Our target in this talk is a DUF6455 domain-containing protein from Azospirillum, and the sequence we work with may be only one domain of it. The binder is an antibody Fv, a heavy variable domain paired with a light one. Our starting design has no trustworthy placement on the target: the model does not settle on how the two sit together, so at the outset we cannot say which residues meet. The structures here are computed, and so is every statement about binding; none of it has been measured at the bench. I write H: for the binder's heavy chain and L: for its light chain, and residues without a prefix belong to the target. Numbering simply runs along each chain as shown, not by an antibody scheme. Each round tries its mutations on the running best, which at first is the starting design.

The target sequence: MEARVDQIEQRALNMPRMMRRLGVDSEAAYGCGLGLMIARAARRCSQCRTVETCTAWLGRPAADTAHRDFCPNAELFERLAG
The starting binder, heavy chain then light chain: VH: QVQLQESGPGLVKPSETLSLTCTVSGGSISLIVYYWGWIRQPPGKGLEWIGSILAKVFPNYNPSLKSRVTISVDTSKNQFSLKMNSMTAADTAVYYCARAIFEDEDDSGDSFKFYFDYWGQGTLVTVSS VL: QSALTQPPSVSGAPGQRVAISCTGSSANISDSNYVHWYQQLPRTAPKLLIYGKDQRPSGVPDRFSGSQSGTSASLVITGLQPEDEADYFCQSLDYNSFRPVFGTGTKVTVL

Co-folded model of the target and the binder:
């Protein structure tokens, strides 16, 4: 299945897009001393089993709360956003 | 086997901008778990972390240098770069690129490691009028 | 800017044991915040020697060992050999800023 290399790269693209869509400011997070939480979020995303679902959700123009059903970082990103 | 190689000018005039590039081979710069960093060493002195970048969009910089440093990633070339403005003689050093890994030690996330497992050969940058 | 503190130099004859200390604040070294070590041979880049306080990467001889307790870490070289003559740096992560912090460096001299 050739998708394994594409899935690894897609996970790397999806995490910043998820954070942006959920309103997380990555520069502000480092300024607030939350670098460890970002590092843990990246490890969770690197092992995510729902990359196709995440990609499809990010492809839609209107946000909803369906990310809570598939994203291992949903709770963390919502806390970081506000 | 992952290899890193610095490239850029060896001589920079005072007040000018340093631009260095690190080329990564034997591995992908796109992997989200790796940090891509720059570290410098003035002649005969210790190591100073300049900054690192995660997933091309999460840079973190040494506070003493932050106002004049930018780290960026070019995934199409498998490269990352350092720009440092307003160079002075105090910036003369060997500049290294390196890859860092973050690891949790247990399930609680209460213990961790952050270390540089691969380093470039280093490039001497001299700031001289 | 705080750095981890190391002795500037240690020396030993071939076959002897030397130890290098590394100390820092509780934000830099703790039971949850591990120290790593790098060897820098003359005119070369640093190379990872010990990570996670006591783990050796493949290719590092078992005469190199690390330990850590409280706010201090130690690198021990047993059976000292001429090729061990190098600079050694410890490194940890500042917990509050997520910033790598290097030690001041120790030159090992083989007599």

Round 1 takes H:V33D/H:V57I, the first in heavy CDR1 and the second in heavy CDR2. The interface score for this pair against the target is likely equal to that of the running best, so the starting design stays. In the model of the variant, H:Asp33 hydrogen-bonds to the target's Ser46 and rests against it, while H:Ile57 lies on Pro16. Both are sensible pairings, polar with polar and greasy with greasy. But the starting design gives us no reliable contacts for comparison, so we can't say what either residue replaces, or why the sum comes out level.

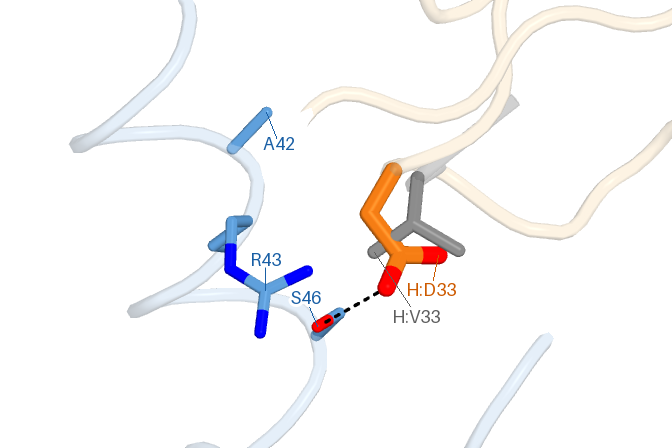
Close-up of H:V33D, with the old side chain in gray, the new one in orange and the target's Ala42, Arg43 and Ser46 in blue. Dashes in these pictures mark polar contacts in a single prediction; the text follows the consensus of the predictions, so the two can differ.

Round 2 takes H:F58Y/H:F102H, in heavy CDR2 and heavy CDR3. The complex formed by the target and the binder bearing both is likely looser than with the running best, and the starting design stays. Neither the old pair of phenylalanines nor the new tyrosine and histidine has a dependable placement, so no contacts explain the result. One plausible inference is that both changes add polarity to side chains that were purely hydrophobic. The two mutations come together, so we can't tell which one does the harm.

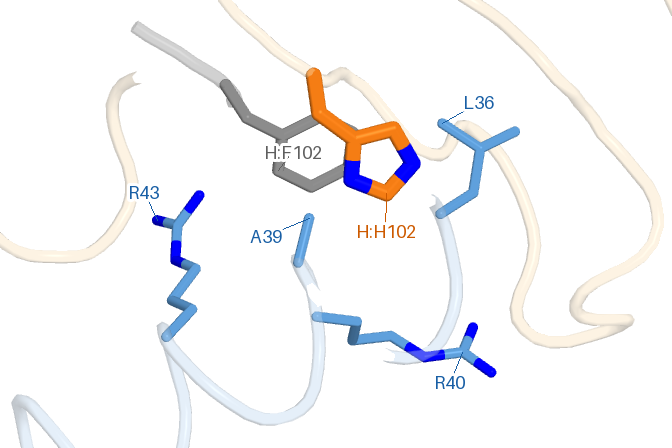
Close-up of H:F102H, with the target's Leu36, Ala39, Arg40 and Arg43.

Round 3 takes H:D104E, in heavy CDR3, one acid for a slightly longer one. H:D104E on the binder: binding is predicted to be flat against the running best, which therefore stays. In the variant's model, H:Glu104 forms a salt bridge with the target's Arg40 and lies along it. Aspartate carries the same negative charge, so the likely reading is that an acid of either length can serve here, although the starting design has no reliable contact at this position to confirm it.

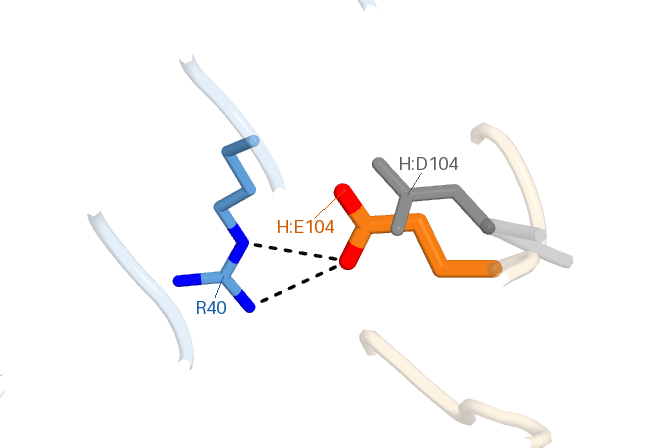
Close-up of H:D104E, with the target's Arg40.

Round 4 takes H:N60S, toward the end of heavy CDR2. The H:N60S variant of the binder is expected to keep its affinity, and the running best is unchanged. The new serine sits against the target's Tyr30 in the model. Asparagine and serine are both small, uncharged and polar, which probably makes this a mild exchange. Again, the old residue's surroundings are unknown.

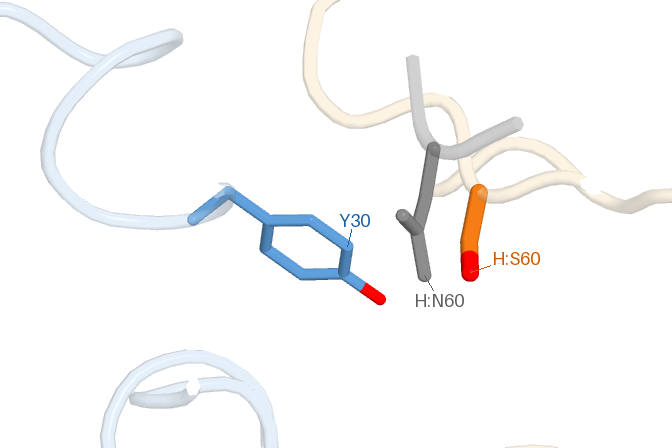
Close-up of H:N60S, with the target's Tyr30.

Round 5 takes H:V57G/H:F58L, two neighbors in heavy CDR2. The interface score for this pair against the target is likely worse than that of the running best, so the starting design stays once more. The model gives no dependable contacts for either position, before or after. What we can say is chemical: glycine has no side chain to offer, and leucine gives up the aromatic ring of phenylalanine, so the loop has less hydrophobic surface to present. That is an inference about the pair, and neither mutation can be blamed alone.

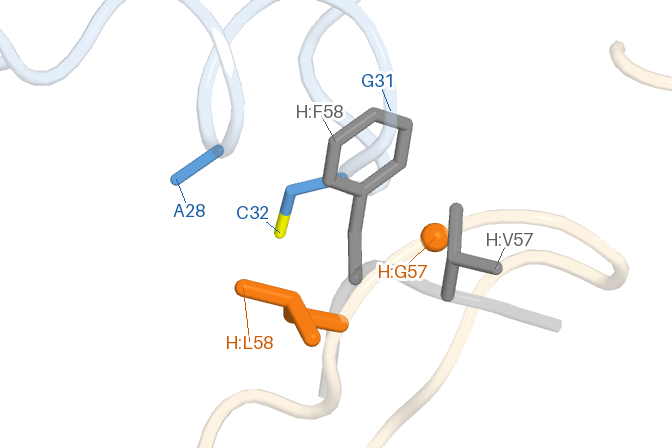
Close-up of H:V57G/H:F58L, with the old binder laid onto the new pose and the target's Ala28, Gly31 and Cys32.

Round 6 takes H:I32L/L:S97T, one in heavy CDR1 and one in light CDR3. The complex formed by the target and the binder bearing both is likely tighter than with the running best. This pair becomes the new running best, and now there is a pose we can read. H:Leu32 lies among the target's Arg11, Ala12, Met15, Cys45 and Ser46, a largely hydrophobic setting that should suit a greasy side chain. L:Thr97 only grazes Tyr30. The contacts point toward the leucine, but the mutations arrive together, so the credit is still shared.

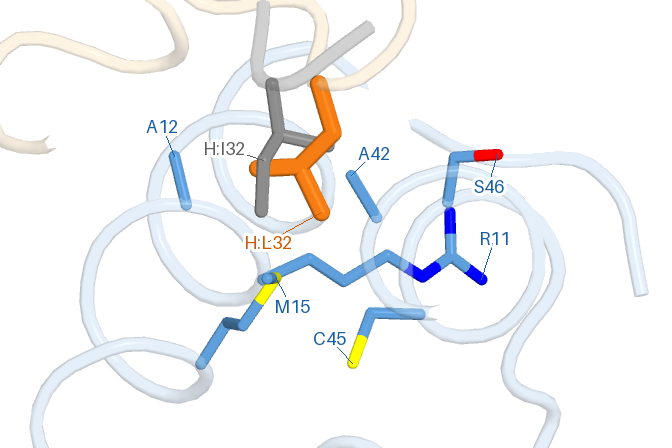
Close-up of H:I32L, with the target's Arg11, Ala12, Met15, Ala42, Cys45 and Ser46.

Round 7 takes H:L31D, right beside that leucine in heavy CDR1. H:L31D on the binder: binding is predicted to go up against the running best, and the mutation is carried forward. The contacts do not tell us why. H:Leu31 rests on the target's Ile8, and H:Asp31 rests on Ile8 too. Meanwhile H:Val33 loses its contact with Arg43, and the backbone of H:Phe102 loses a hydrogen bond to the same arginine. On paper that looks like a loss, so the gain stays unexplained.

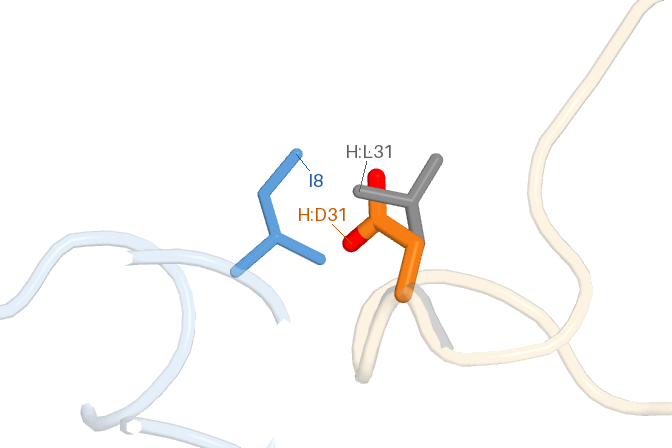
Close-up of H:L31D, with the target's Ile8.

Round 8 takes H:L32S, back at the leucine from round 6. The H:L32S variant of the binder is predicted to lose a great deal of affinity, and the running best stays. Where H:Leu32 touches Arg11, Ala12, Met15, Cys45 and Ser46, H:Ser32 has only glancing contact with Ala42 and Ser46. Nearby, H:Val57 gains a backbone hydrogen bond to Ser26, and H:Phe58 moves from Pro16 to Ile38. These gains don't make up the difference. The likely reason is that serine is too small and too polar to fill the place of leucine.

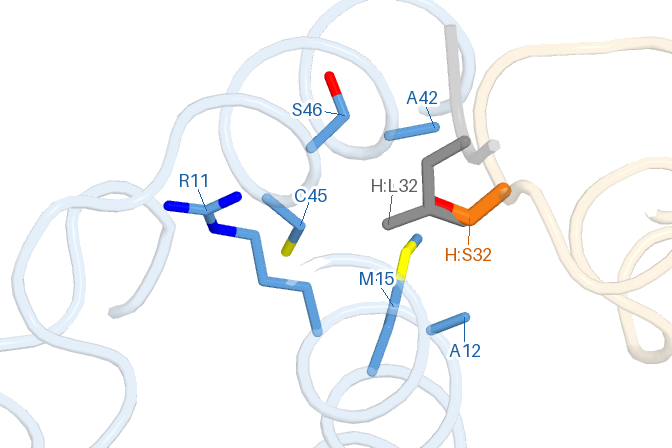
Close-up of H:L32S, with the target's Arg11, Ala12, Met15, Ala42, Cys45 and Ser46.

Round 9 takes H:K56G/H:V57I, neighbors in heavy CDR2. The interface score for this pair against the target is likely better than that of the running best, so both are carried forward. Position 56 has no lasting contact with the target as lysine or as glycine. At 57, valine rests on Pro16 alone, while the larger isoleucine reaches both Pro16 and Ala12. Extra hydrophobic contact is a reasonable explanation, but no round separates the two mutations, so the loss of the lysine may matter as well.

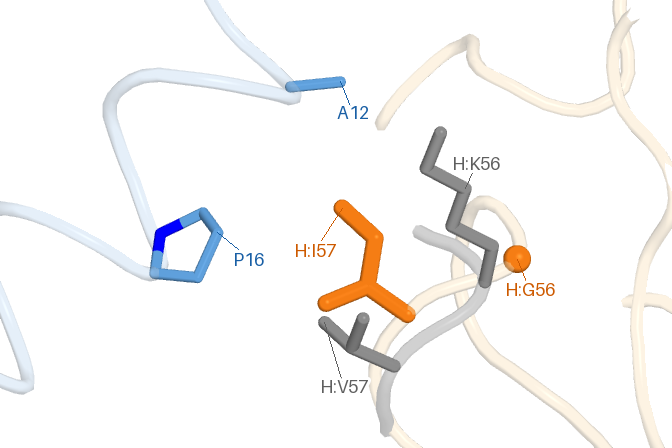
Close-up of H:K56G/H:V57I, with the target's Ala12 and Pro16.

Round 10 takes L:T97S, which returns light CDR3 to its original serine. The complex formed by the target and the binder bearing L:T97S is likely no different from the running best, which keeps its threonine. Neither residue holds a lasting contact with the target, which fits the flat result. It also sheds light on round 6: if the threonine adds little here, most of that earlier gain probably belongs to H:Leu32, with the caution that the background has changed since.

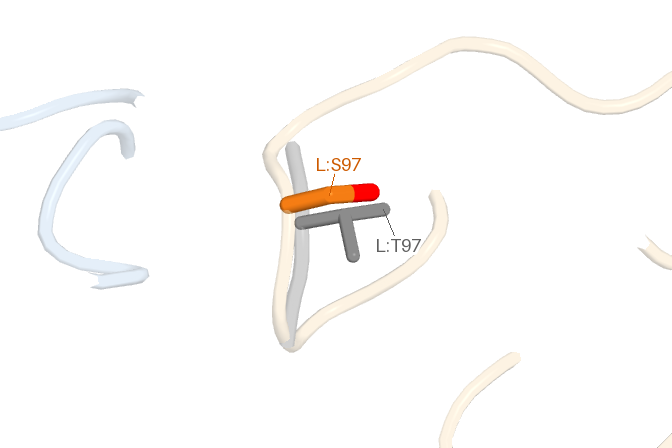
Close-up of L:T97S, where no target residue is close enough to be drawn.

Round 11 takes H:Y35F, at the end of heavy CDR1, which removes a single hydroxyl group. H:Y35F on the binder: binding is predicted to go down against the running best, so the tyrosine stays. H:Tyr35 has only light contact with the target's Tyr30 and Ala39, and H:Phe35 actually settles more firmly on Ala39. L:Phe98 also gains Tyr30. On the other side, H:Ile57 lets go of Ala12 and H:Phe58 lets go of Pro16. The lost hydrophobic contacts in CDR2 may be what costs us.

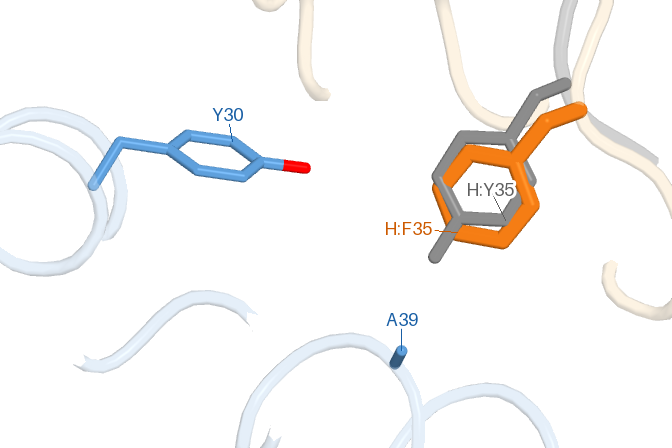
Close-up of H:Y35F, with the target's Tyr30 and Ala39.

Round 12 takes H:S30L, in heavy CDR1. The H:S30L variant of the binder is predicted to gain affinity, and it becomes the running best. H:Ser30 merely brushes Ile8, Glu9 and Ala12, whereas H:Leu30 rests firmly on Glu9. H:Ser28, close by, now touches Glu9 as well and hydrogen-bonds to it. One contact goes the other way, as the backbone of H:Gly109 gives up its hydrogen bond to Arg40. The likely reason for the gain is the larger side chain at 30, together with the new polar contact from H:Ser28.

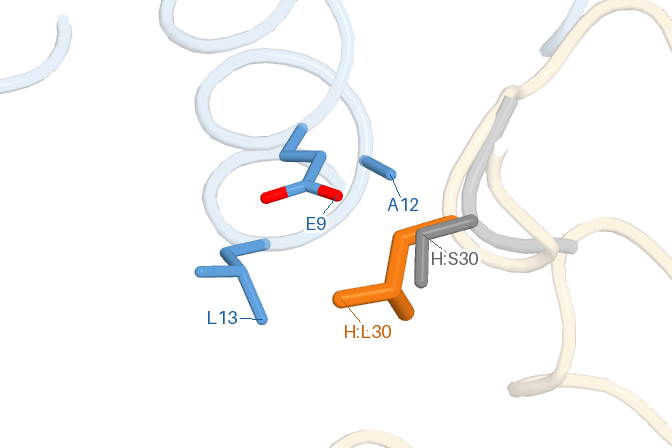
Close-up of H:S30L, with the target's Glu9, Ala12 and Leu13.

Round 13 takes H:P59T, in heavy CDR2. The interface score for H:P59T against the target is likely worse than that of the running best, and the proline stays. Proline and threonine alike have only slight contact with Tyr30, so the direct contact explains little. The changes are in the neighbors: H:Leu54 loses Ala42 and H:Ile57 loses Ala12, while the backbone of H:Gly109 regains its hydrogen bond to Arg40. Proline is the more rigid residue, so it may help to hold this loop in shape.

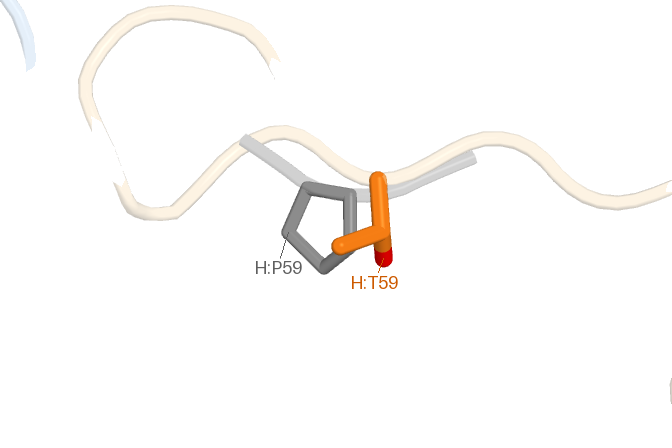
Close-up of H:P59T, where no target residue is close enough to be drawn.

Round 14 takes H:Y35F again, this time with H:Leu30 in place. The complex formed by the target and the binder bearing H:Y35F is likely looser than with the running best, so H:Tyr35 stays. As before, the phenylalanine rests more firmly on Ala39 than the tyrosine does. This time no other contact is seen to change, so the losses in CDR2 cannot be the whole story. What the two rounds share is the missing hydroxyl, and that polar group probably matters, though the model shows no hydrogen bond from it to the target.

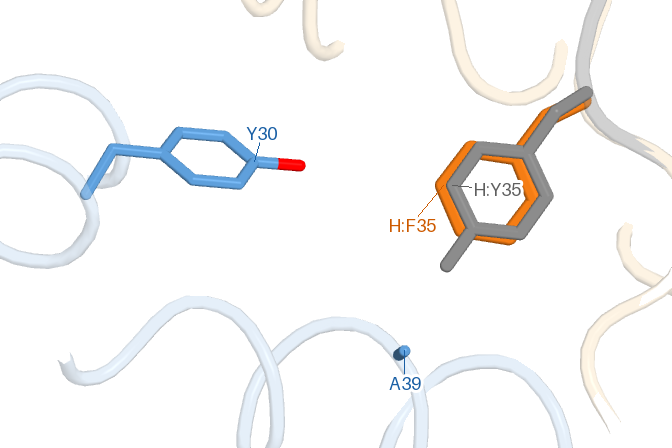
Close-up of H:Y35F in the later background, with the target's Tyr30 and Ala39.

Round 15 takes H:V33D/H:P59T, in heavy CDR1 and CDR2. H:V33D/H:P59T on the binder: binding is predicted to go down against the running best, which stays. H:Val33 only skims Ser46, while H:Asp33 hydrogen-bonds to Ser46 and forms a salt bridge with Arg43. H:Thr59 still has slight contact with Tyr30, and the backbone of H:Gly109 regains Arg40. Against that, H:Leu54 loses Ala42, H:Ile57 loses Ala12 and H:Phe58 loses Pro16. H:P59T alone is also predicted to weaken binding, so the new polar contacts of the aspartate evidently don't rescue the pair.

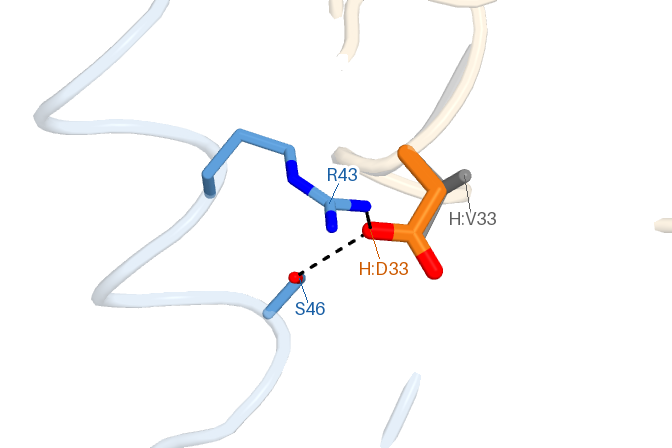
Close-up of H:V33D, with the target's Arg43 and Ser46.

Round 16 takes H:L54A, in heavy CDR2. The H:L54A variant of the binder is predicted to lose affinity, and the leucine stays. H:Leu54 rests on Ala42, while H:Ala54 has no lasting contact with the target, and H:Ile57 loses Ala12 too. Alanine is probably just too small to cover this hydrophobic patch.

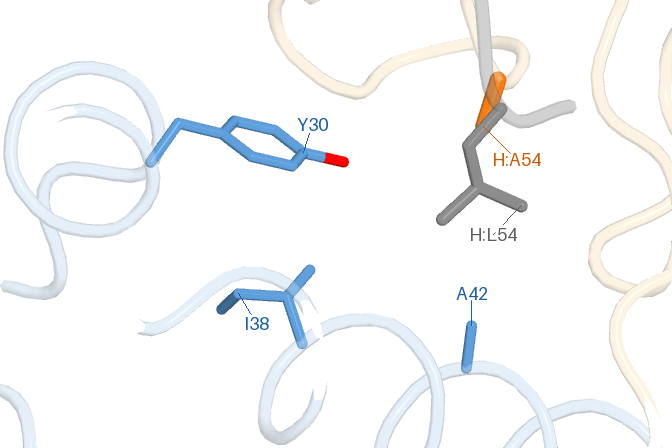
Close-up of H:L54A, with the target's Tyr30, Ile38 and Ala42.

So the overall best is the design from round 12. It carries H:S30L, H:L31D, H:I32L, H:K56G, H:V57I and L:S97T, it is predicted to bind far better than the starting design, and its modelled pose is a confident one.

The final binder, heavy chain then light chain: VH: QVQLQESGPGLVKPSETLSLTCTVSGGSILDLVYYWGWIRQPPGKGLEWIGSILAGIFPNYNPSLKSRVTISVDTSKNQFSLKMNSMTAADTAVYYCARAIFEDEDDSGDSFKFYFDYWGQGTLVTVSS VL: QSALTQPPSVSGAPGQRVAISCTGSSANISDSNYVHWYQQLPRTAPKLLIYGKDQRPSGVPDRFSGSQSGTSASLVITGLQPEDEADYFCQSLDYNTFRPVFGTGTKVTVL

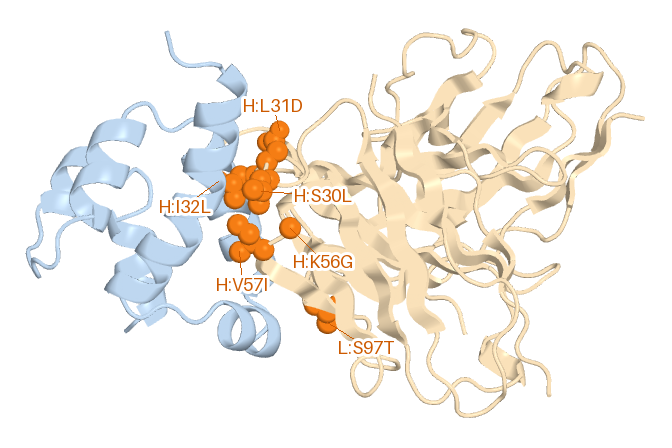
The whole final complex, with the target in pale blue, the binder in pale orange and the side chains that differ from the start as orange spheres.

What does this target want from a binder? The predictions favor a hydrophobic core supplied by the first two heavy loops. H:32 is the clearest case: it wants leucine, set among Arg11, Ala12, Met15, Ala42, Cys45 and Ser46, and a small polar residue there is costly. H:54 also wants leucine, against Ala42. H:57 seems to suit isoleucine, on Ala12 and Pro16, and H:58 a phenylalanine, on Met15, Pro16, Met19 and Ser26, but the evidence for both comes from paired mutations.

Around that core, the predictions favor leucine at H:30, beside Glu9, and aspartate at H:31, for reasons the contacts don't reveal. They favor keeping the tyrosine at H:35 and the proline at H:59, where direct contact is slight but replacement is predicted to hurt. In heavy CDR3, an acid at H:104 suits Arg40, and aspartate and glutamate look interchangeable. H:Phe102 lies on Leu36, Ala39 and Arg40, and is probably best left aromatic, though its only test is a paired one. H:60 accepts asparagine or serine, and L:97 serine or threonine.

What to avoid, then, is shrinking the greasy side chains of the core, or trading them for polar ones. Be wary, too, of judging a mutation by its new contacts alone: aspartate at H:33 gains polar partners, yet neither pair that contains it is predicted to improve binding.